# Redesigning a minibinder against a four helix bundle protein

The target is a four helix bundle protein from the Patescibacteria group.

Target sequence: MTVQTYKDLIAWQKSMELVTEIYTLTTLLPRDEIYGLSSQMKRAAVSIPSNIAEGFRRNHKLEQIQFYAIAYGSGAELETQTEICKKLGFLTSDQLQKAASLLDEVMRMLNKLSNLN

Starting binder: MSFVDEAYDAFDEAVDRAAAEHDGGDEVSEELSELRESAREVFADIDDDEPEAEFLAEVLIWMVEQMAQ

Every structure and every change in binding described here is predicted, not measured.

## Trial 1: p.Trp62Val

Trp62, on the binder's third helix, rests against target Phe56 and hydrogen bonds to its backbone. Predicted binding with p.Trp62Val improves, making this design the incumbent, the best so far and the base for the next trial.

Valine gives up the hydrogen bond but touches both Phe56 and Val3 of the target, while binder Glu58 reaches target Met1. A smaller side chain may let the helix settle more comfortably.

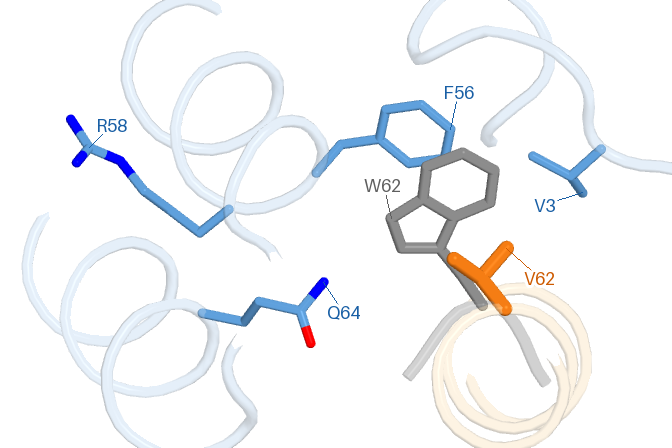
The p.Trp62Val replacement, with the old side chain in gray, the new one in orange, and target Val3, Phe56, Arg58 and Gln64 in blue. Here and below, any dashes link polar atoms that lie close in one sampled model; the text follows the consensus of the predictions, so the two can differ.

## Trial 2: p.Phe55Ile and p.Leu60Phe

On the same helix, binder Phe55 sits among target Leu9, Ile10, Ala11, Met109, Leu110 and Leu113, and binder Leu60 touches target Leu116. A note on p.Phe55Ile with p.Leu60Phe: predicted binding goes down sharply, so the incumbent stays.

The variant cannot be placed reliably on the target. Disturbing the hydrophobic cluster around position 55 is a plausible cause, but this trial does not separate the replacements.

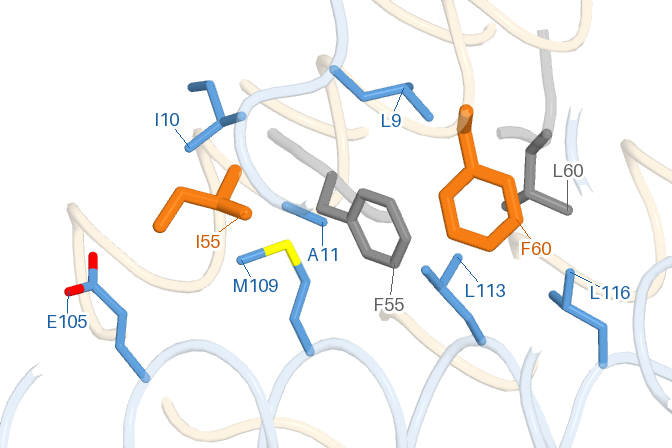
The p.Phe55Ile and p.Leu60Phe replacements, with target Leu9, Ile10, Met109, Leu113 and Leu116.

## Trial 3: p.Phe55Glu and p.Glu58Phe

Binder Phe55, in its hydrophobic cluster, trades identities with binder Glu58, which touches target Met1, Val3 and Leu9 and hydrogen bonds to the Ile10 backbone. What the swap does, basically, is leave predicted binding about where it was. It is not kept.

Glu55 retains some packing and hydrogen bonds to the backbone of target Ile10 and Ala11, while Phe58 meets target Gln4, Leu9 and Phe56. These gains may offset the losses, which include polar links from the binder's second helix to target Lys112 and Asn117.

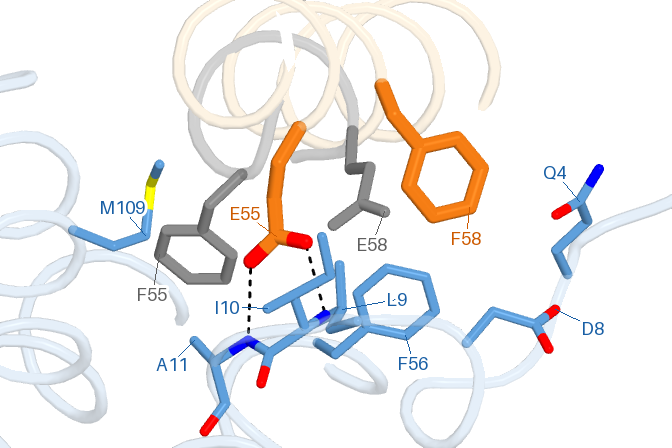
The p.Phe55Glu and p.Glu58Phe replacements, with target Gln4, Leu9, Ile10, Ala11, Phe56 and Met109.

## Trial 4: p.Phe55Ile

Isoleucine now replaces binder Phe55 with no other change, removing the ring between target Leu9 and Met109 and their neighbors. Modelled binding with p.Phe55Ile worsens greatly, and the incumbent stands.

No trustworthy complex emerges, so this replacement is enough to cause a drop like that in trial 2. Hydrophobicity alone seems insufficient here, and isoleucine's branched shape may fit poorly.

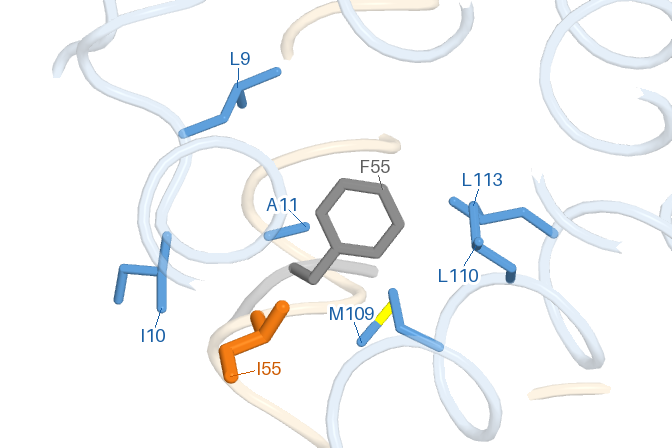
The p.Phe55Ile replacement, with target Leu9, Ile10, Ala11, Met109, Leu110 and Leu113.

## Trial 5: p.Phe55Met and p.Leu60Tyr

Flexible methionine takes the place of binder Phe55 in the cluster, and tyrosine replaces binder Leu60 beside target Leu116. A note on this pair: computed binding goes down steeply, and neither replacement is kept.

The binder's position becomes uncertain, leaving no dependable contacts to show which replacement is responsible.

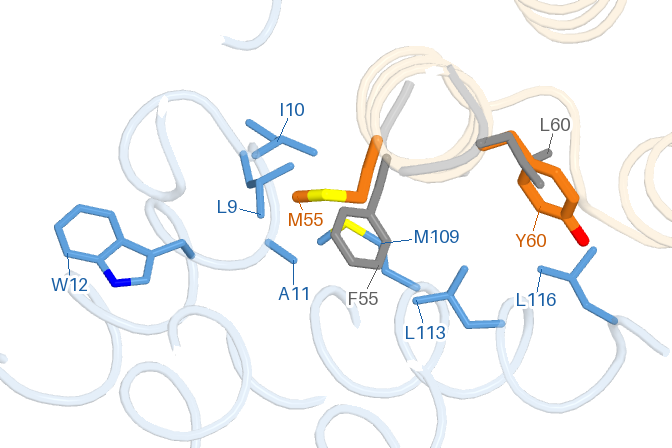
The p.Phe55Met and p.Leu60Tyr variant laid onto the earlier design's pose, with target Leu9, Trp12, Met109, Leu113 and Leu116.

## Trial 6: p.Glu52Tyr and p.Met63Gln

On the binder's third helix, Glu52 forms a salt bridge with target Arg108 and touches Met109 and Lys112. Further along, binder Met63 lies against target Lys61 and Gln64. What p.Glu52Tyr and p.Met63Gln do, basically, is greatly reduce predicted binding. The incumbent remains.

There is no convincing docked arrangement. Removing the charge that pairs with target Arg108 could matter, as could losing methionine's nonpolar packing.

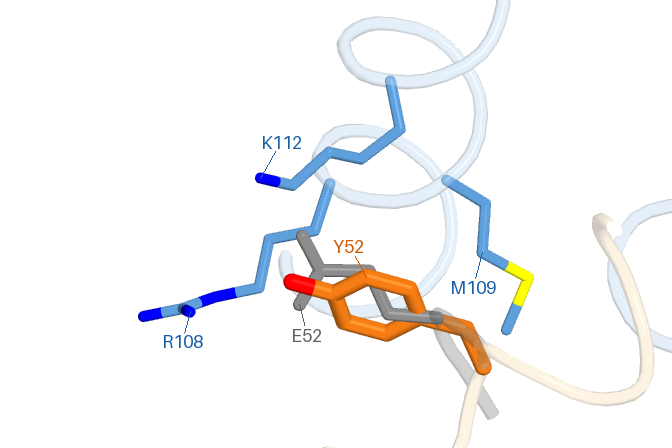
The p.Glu52Tyr replacement, with target Arg108, Met109 and Lys112.

## Trial 7: p.Asp45Ser

Asp45, on the binder's second helix, holds target Lys112 through a salt bridge and a hydrogen bond from its own backbone. Predicted binding with p.Asp45Ser holds, and the incumbent keeps aspartate.

Serine preserves the backbone bond and offers a side-chain hydrogen bond in place of the salt bridge. A neutral polar partner appears to serve about as well here.

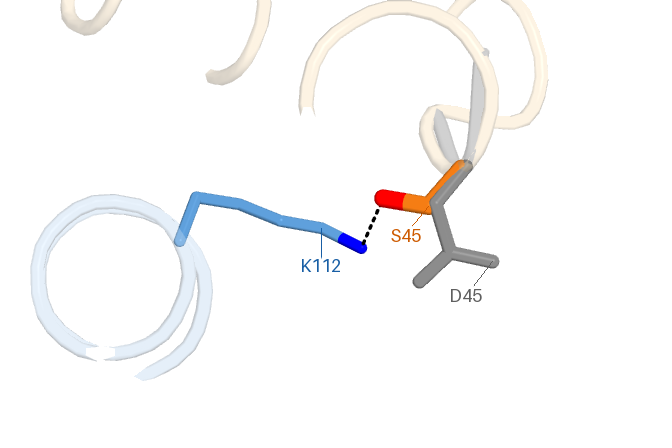
The p.Asp45Ser replacement beside target Lys112.

## Trial 8: p.Phe55Asn

A small polar amide replaces the ring of binder Phe55, whose target neighbors include Leu9, Met109 and Leu113. A note on p.Phe55Asn: modelled binding goes down a long way, so phenylalanine stays.

No reliable placement is found. In this incumbent, asparagine apparently cannot make up for the ring's lost packing.

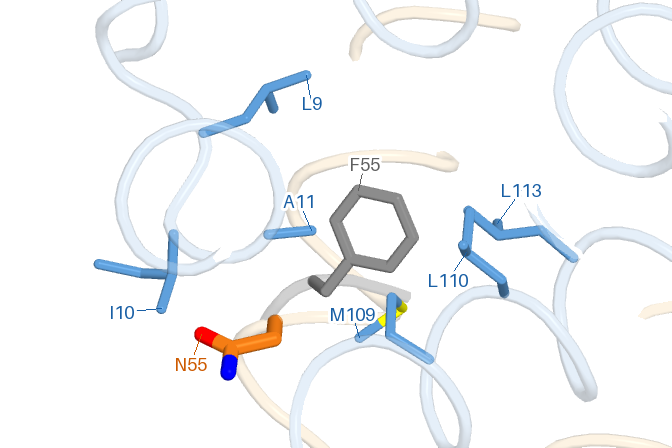
The p.Phe55Asn replacement, with target Leu9, Ile10, Ala11, Met109, Leu110 and Leu113.

## Trial 9: p.Glu58Trp

Binder Glu58 lies along target Met1, Val3 and Leu9, with a hydrogen bond to the Ile10 backbone. What p.Glu58Trp does, basically, is reduce predicted binding, and it is set aside.

Tryptophan touches target Val3, Asp8 and Leu9 but loses that bond, and binder Phe55 loses contact with target Ile10 and Leu110. The bulky ring may disturb the fit next door.

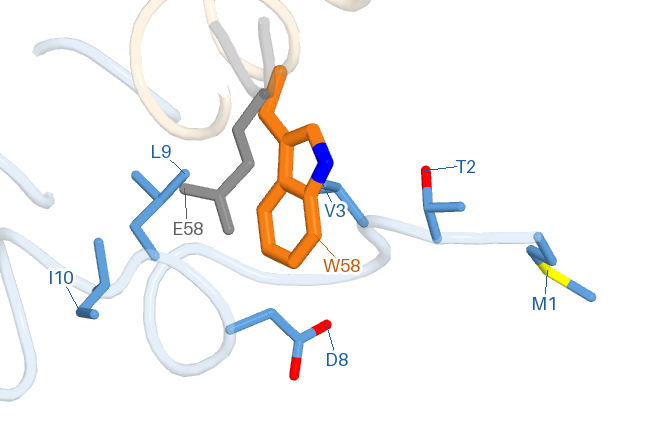
The p.Glu58Trp replacement, with target Met1, Val3, Asp8, Leu9 and Ile10.

## Trial 10: p.Pro51Asp and p.Gln66Arg

Near opposite ends of the binder's third helix, Pro51 only grazes target Ile10, Glu105 and Met109, and Gln66 hydrogen bonds to the backbone of target Arg58. Computed binding with p.Pro51Asp and p.Gln66Arg improves, and both join the incumbent.

Asp51 settles against target Ile10 and Met109, despite the like charge of nearby Glu105. Arg66 bonds to the backbone of target Phe56 as well as Arg58, and binder Glu54 picks up target Met1. Closer packing, arginine's longer reach or both could account for the gain.

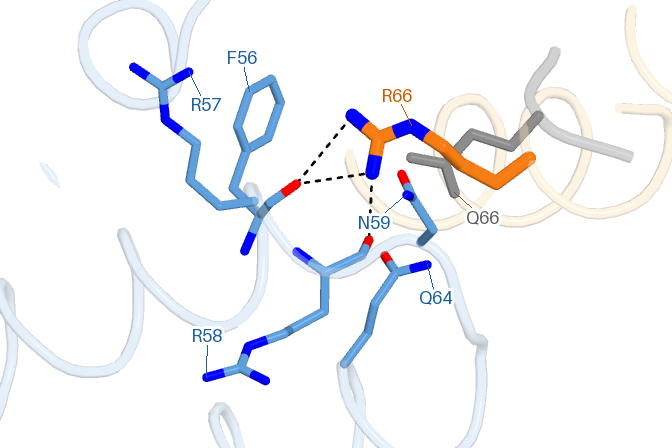
The p.Gln66Arg replacement, with target Phe56, Arg57, Arg58, Asn59 and Gln64.

## Trial 11: p.Leu60Phe

Binder Leu60, which leans on target Leu116, is the only residue changed. A note on p.Leu60Phe: predicted binding stays put, and so does the incumbent.

Phenylalanine keeps that contact, and binder Leu56 gains target Lys112 and Leu113. Meanwhile, binder Ser38, Val42 and Ile46 lose links to target Asn117, Asn115 and Lys112, respectively. The larger side chain seems to redistribute contacts without a net benefit.

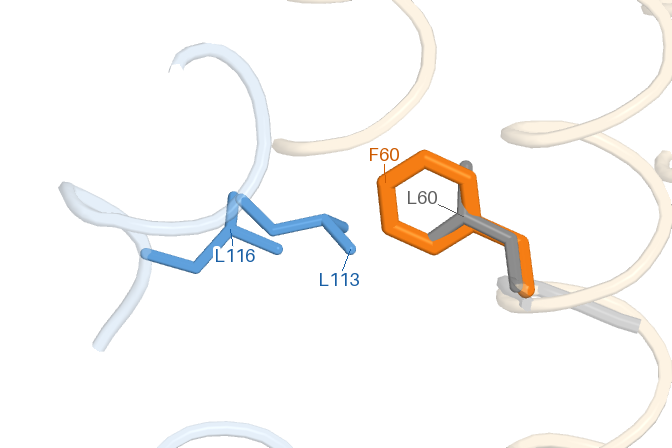
The p.Leu60Phe replacement beside target Leu113 and Leu116.

## Trial 12: p.Ile46Trp and p.Met67Asp

Ile46, in the loop before the binder's third helix, touches target Lys112. Met67, late in that helix, touches target Lys61. What p.Ile46Trp and p.Met67Asp do, basically, is reduce modelled binding, so neither is carried forward.

Trp46 still meets target Lys112, but Asp67 leaves target Lys61 and only brushes Asn59. Binder Asp48 gains salt bridges to target Arg108 and Lys112, while that lysine loses its packing with binder Val42 and its salt bridge with binder Asp45. Lost packing may outweigh the new charge pairs, though either replacement could be responsible.

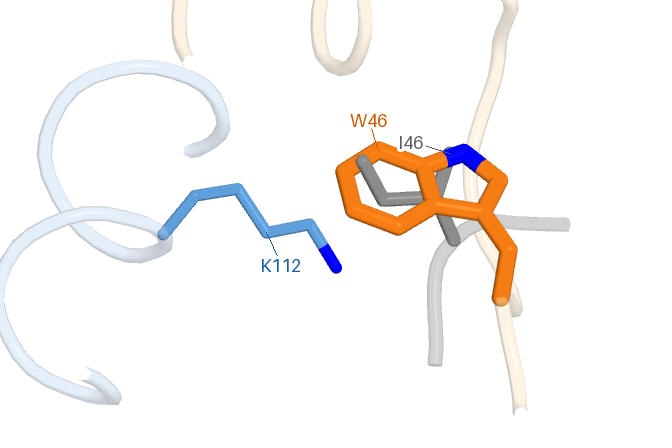
The p.Ile46Trp replacement beside target Lys112.

## Trial 13: p.Glu58Phe and p.Met63Gln

In the current incumbent, Glu58 touches target Val3 and Leu9, and Met63 touches target Lys61, Gln64 and Ile65. Predicted binding with p.Glu58Phe and p.Met63Gln worsens, and the pair is dropped.

Phe58 rests on target Asp8 and Leu9, while Gln63 hardly reaches target Lys61 and Gln64. Binder Glu54 also loses target Met1, and binder Phe55 loses target Leu110. Looser packing around either replacement could explain the decline.

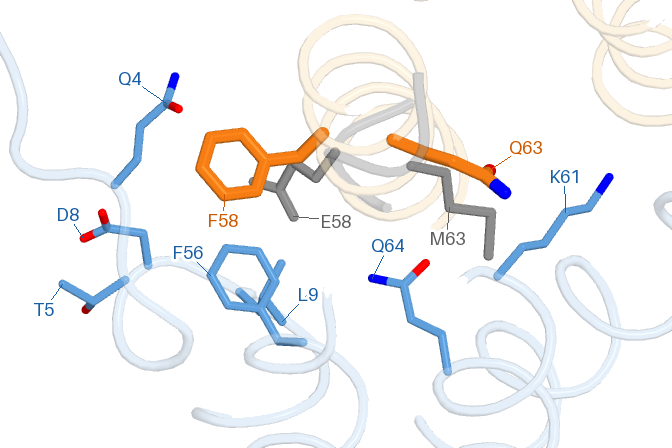
The p.Glu58Phe and p.Met63Gln replacements, with target Asp8, Leu9, Phe56, Lys61 and Gln64.

## Trial 14: p.Glu58Gln

Binder Glu58, against target Val3 and Leu9, becomes a neutral amide of nearly the same size. A note on p.Glu58Gln: predicted binding goes up sharply, giving a new incumbent.

Glutamine keeps that packing, adds target Met1 and hydrogen bonds to the backbone of target Asp8 and Ile10. Binder Glu54 shifts from target Met1 to Ile10, and binder Ile61 reaches target Met1. Unlike glutamate, an amide can both donate and accept hydrogen bonds, which probably suits this exposed backbone. Removing a negative charge near target Asp8 may also help.

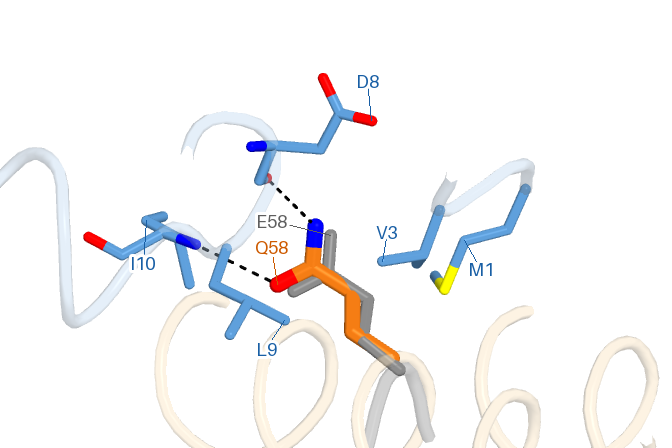
The p.Glu58Gln replacement, with target Met1, Val3, Asp8, Leu9 and Ile10.

## Trial 15: p.Val62Trp and p.Arg66Gln

Both binder positions return to their starting residues. Val62 touches target Val3 and Phe56, and Arg66 bonds to the backbone of target Phe56 and Arg58. What the reversions do, basically, is leave computed binding about as it was. The incumbent keeps Val62 and Arg66.

Trp62 contacts target Val3, Gln4 and Phe56 and regains its backbone bond, whereas Gln66 merely skims target Asn59. The effects may cancel, or the earlier advantages may matter less with binder Gln58 present.

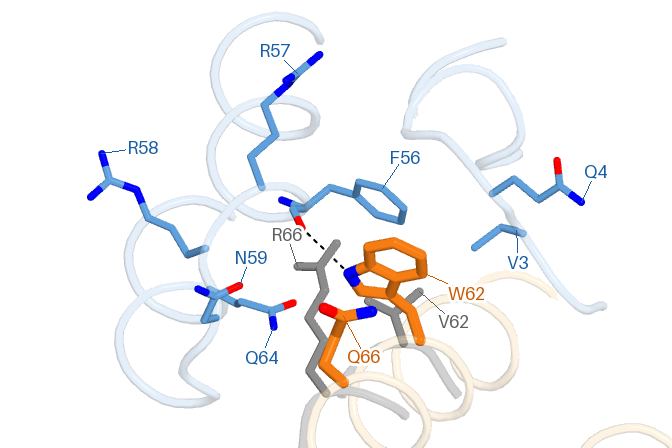
The p.Val62Trp and p.Arg66Gln replacements, with target Val3, Gln4, Phe56, Arg58 and Asn59.

## Trial 16: p.Phe55Asn and p.Leu60Thr

Binder Phe55 still spans the cluster from target Leu9 to Leu113, and binder Leu60 still touches target Leu116. Predicted binding with p.Phe55Asn and p.Leu60Thr improves, and both enter the incumbent.

Asn55 hydrogen bonds to the backbone of target Ile10 and Ala11, fitting against them and Met109. Thr60 keeps contact with target Leu116. New salt bridges join binder Asp51 to target Lys14 and binder Glu52 to target Lys112, while binder Asp45 loses its bridge.

The same asparagine causes a steep predicted loss in trial 8. Perhaps binder Gln58 now positions the target's backbone for it, but Thr60 and the replacements from trial 10 also differ, so the cause is not isolated.

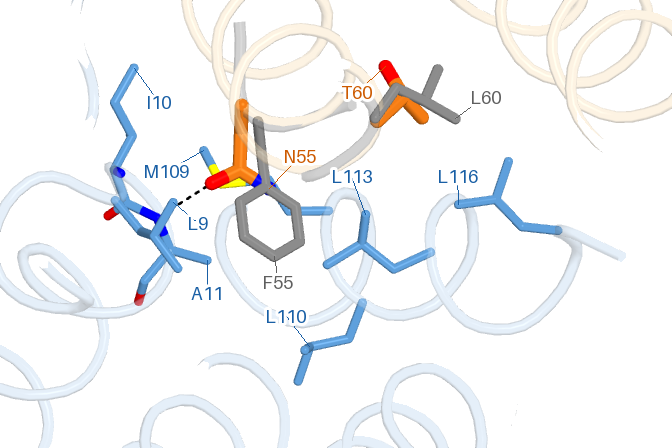
The p.Phe55Asn and p.Leu60Thr replacements, with target Ile10, Ala11, Met109, Leu113 and Leu116.

## Trial 17: p.Val42Leu

Val42, on the binder's second helix, nestles against target Lys112, Asn115 and Leu116. A note on p.Val42Leu: modelled binding stays put, and valine is retained.

Leucine touches the same residues. Target Lys112 regains its salt bridge with binder Asp45 but loses contact with binder Ile46. The site seems to tolerate extra bulk without rewarding it.

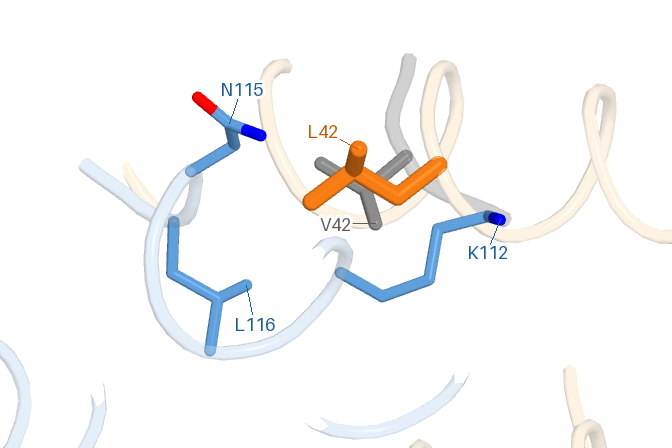
The p.Val42Leu replacement, with target Lys112, Asn115 and Leu116.

## Trial 18: p.Ile46Asn

The binder's loop residue Ile46 lies against target Lys112. What p.Ile46Asn does, basically, is reduce predicted binding, so isoleucine stays.

Asparagine scarcely touches the lysine, which gains polar links to binder Asp45 but loses its salt bridge with binder Glu52. Binder Leu56 also loses target Leu116. Lysine has a long hydrocarbon stem, and a nonpolar neighbor probably supports it better.

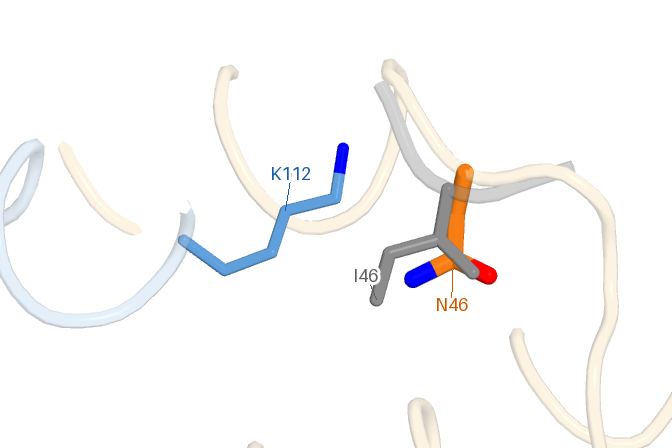
The p.Ile46Asn replacement beside target Lys112.

## Trial 19: p.Gly25Asn and p.Ser29Val

Gly25 sits in a binder loop and Ser29 on the second helix, neither in lasting contact with the target. Computed binding with p.Gly25Asn and p.Ser29Val holds, leaving the incumbent unchanged.

The new residues also stay clear of the interface, which probably explains the outcome, although binder Glu52 gains packing against target Lys112.

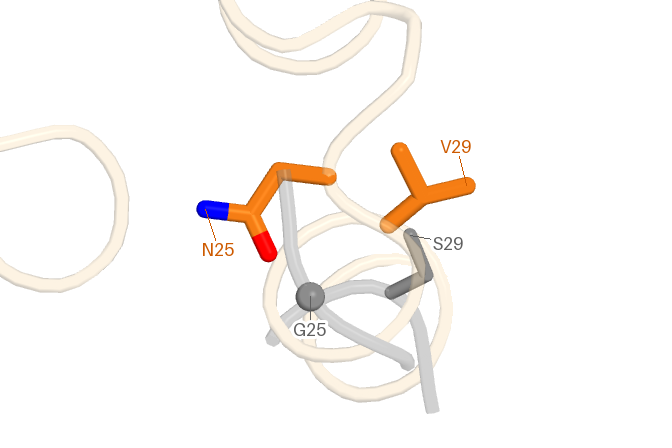
The p.Gly25Asn and p.Ser29Val replacements, with no target residue close enough to draw.

## The final design

The best design comes from trial 16 and carries p.Pro51Asp, p.Phe55Asn, p.Glu58Gln, p.Leu60Thr, p.Trp62Val and p.Gln66Arg. It is predicted to bind far better than the starting binder, with a confidently modelled interface.

Final sequence: MSFVDEAYDAFDEAVDRAAAEHDGGDEVSEELSELRESAREVFADIDDDEDEAENLAQVTIVMVERMAQ

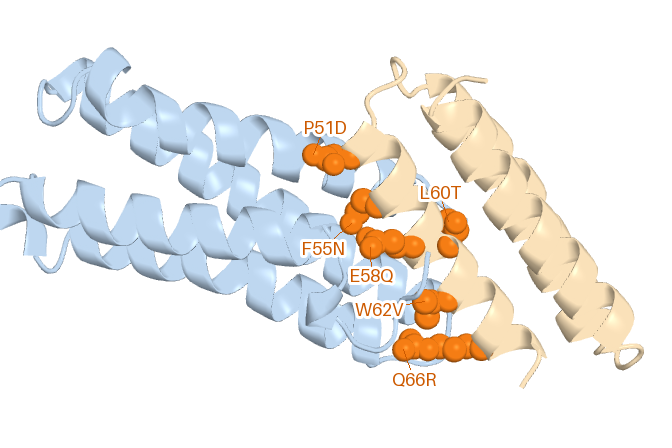
The whole final complex, with the target in pale blue, the binder in pale orange and side chains that differ from the start as orange spheres.

## What this target wants from a binder

The predictions favor a third helix that hydrogen bonds to the target's backbone from Asp8 to Ala11. The clearest preference is glutamine at binder position 58, where no variant with an aromatic ring comes out ahead. Position 55 depends on its surroundings: asparagine is favored in the design that also has Gln58 and Thr60, but in an earlier one, either asparagine or isoleucine alone is far worse than phenylalanine.

Along the rest of that helix, the favored binder has Asp51 near target Lys14, Glu52 paired with target Arg108 and Lys112, Val62 against target Val3 and Phe56, and Arg66 reaching the backbone of target Phe56 and Arg58. The evidence for positions 51, 52 and 66 comes from paired replacements, and reverting 62 and 66 together changes little.

The predictions also favor nonpolar support for the target's lysines, with binder Ile46 against Lys112 and, less certainly, binder Met63 and Met67 against Lys61. Every variant with a polar replacement at one of these positions loses predicted binding, so such changes are best avoided. Extra bulk alone at binder position 42 or 60, both facing target Leu116, brings no expected gain, and compact side chains appear sufficient there.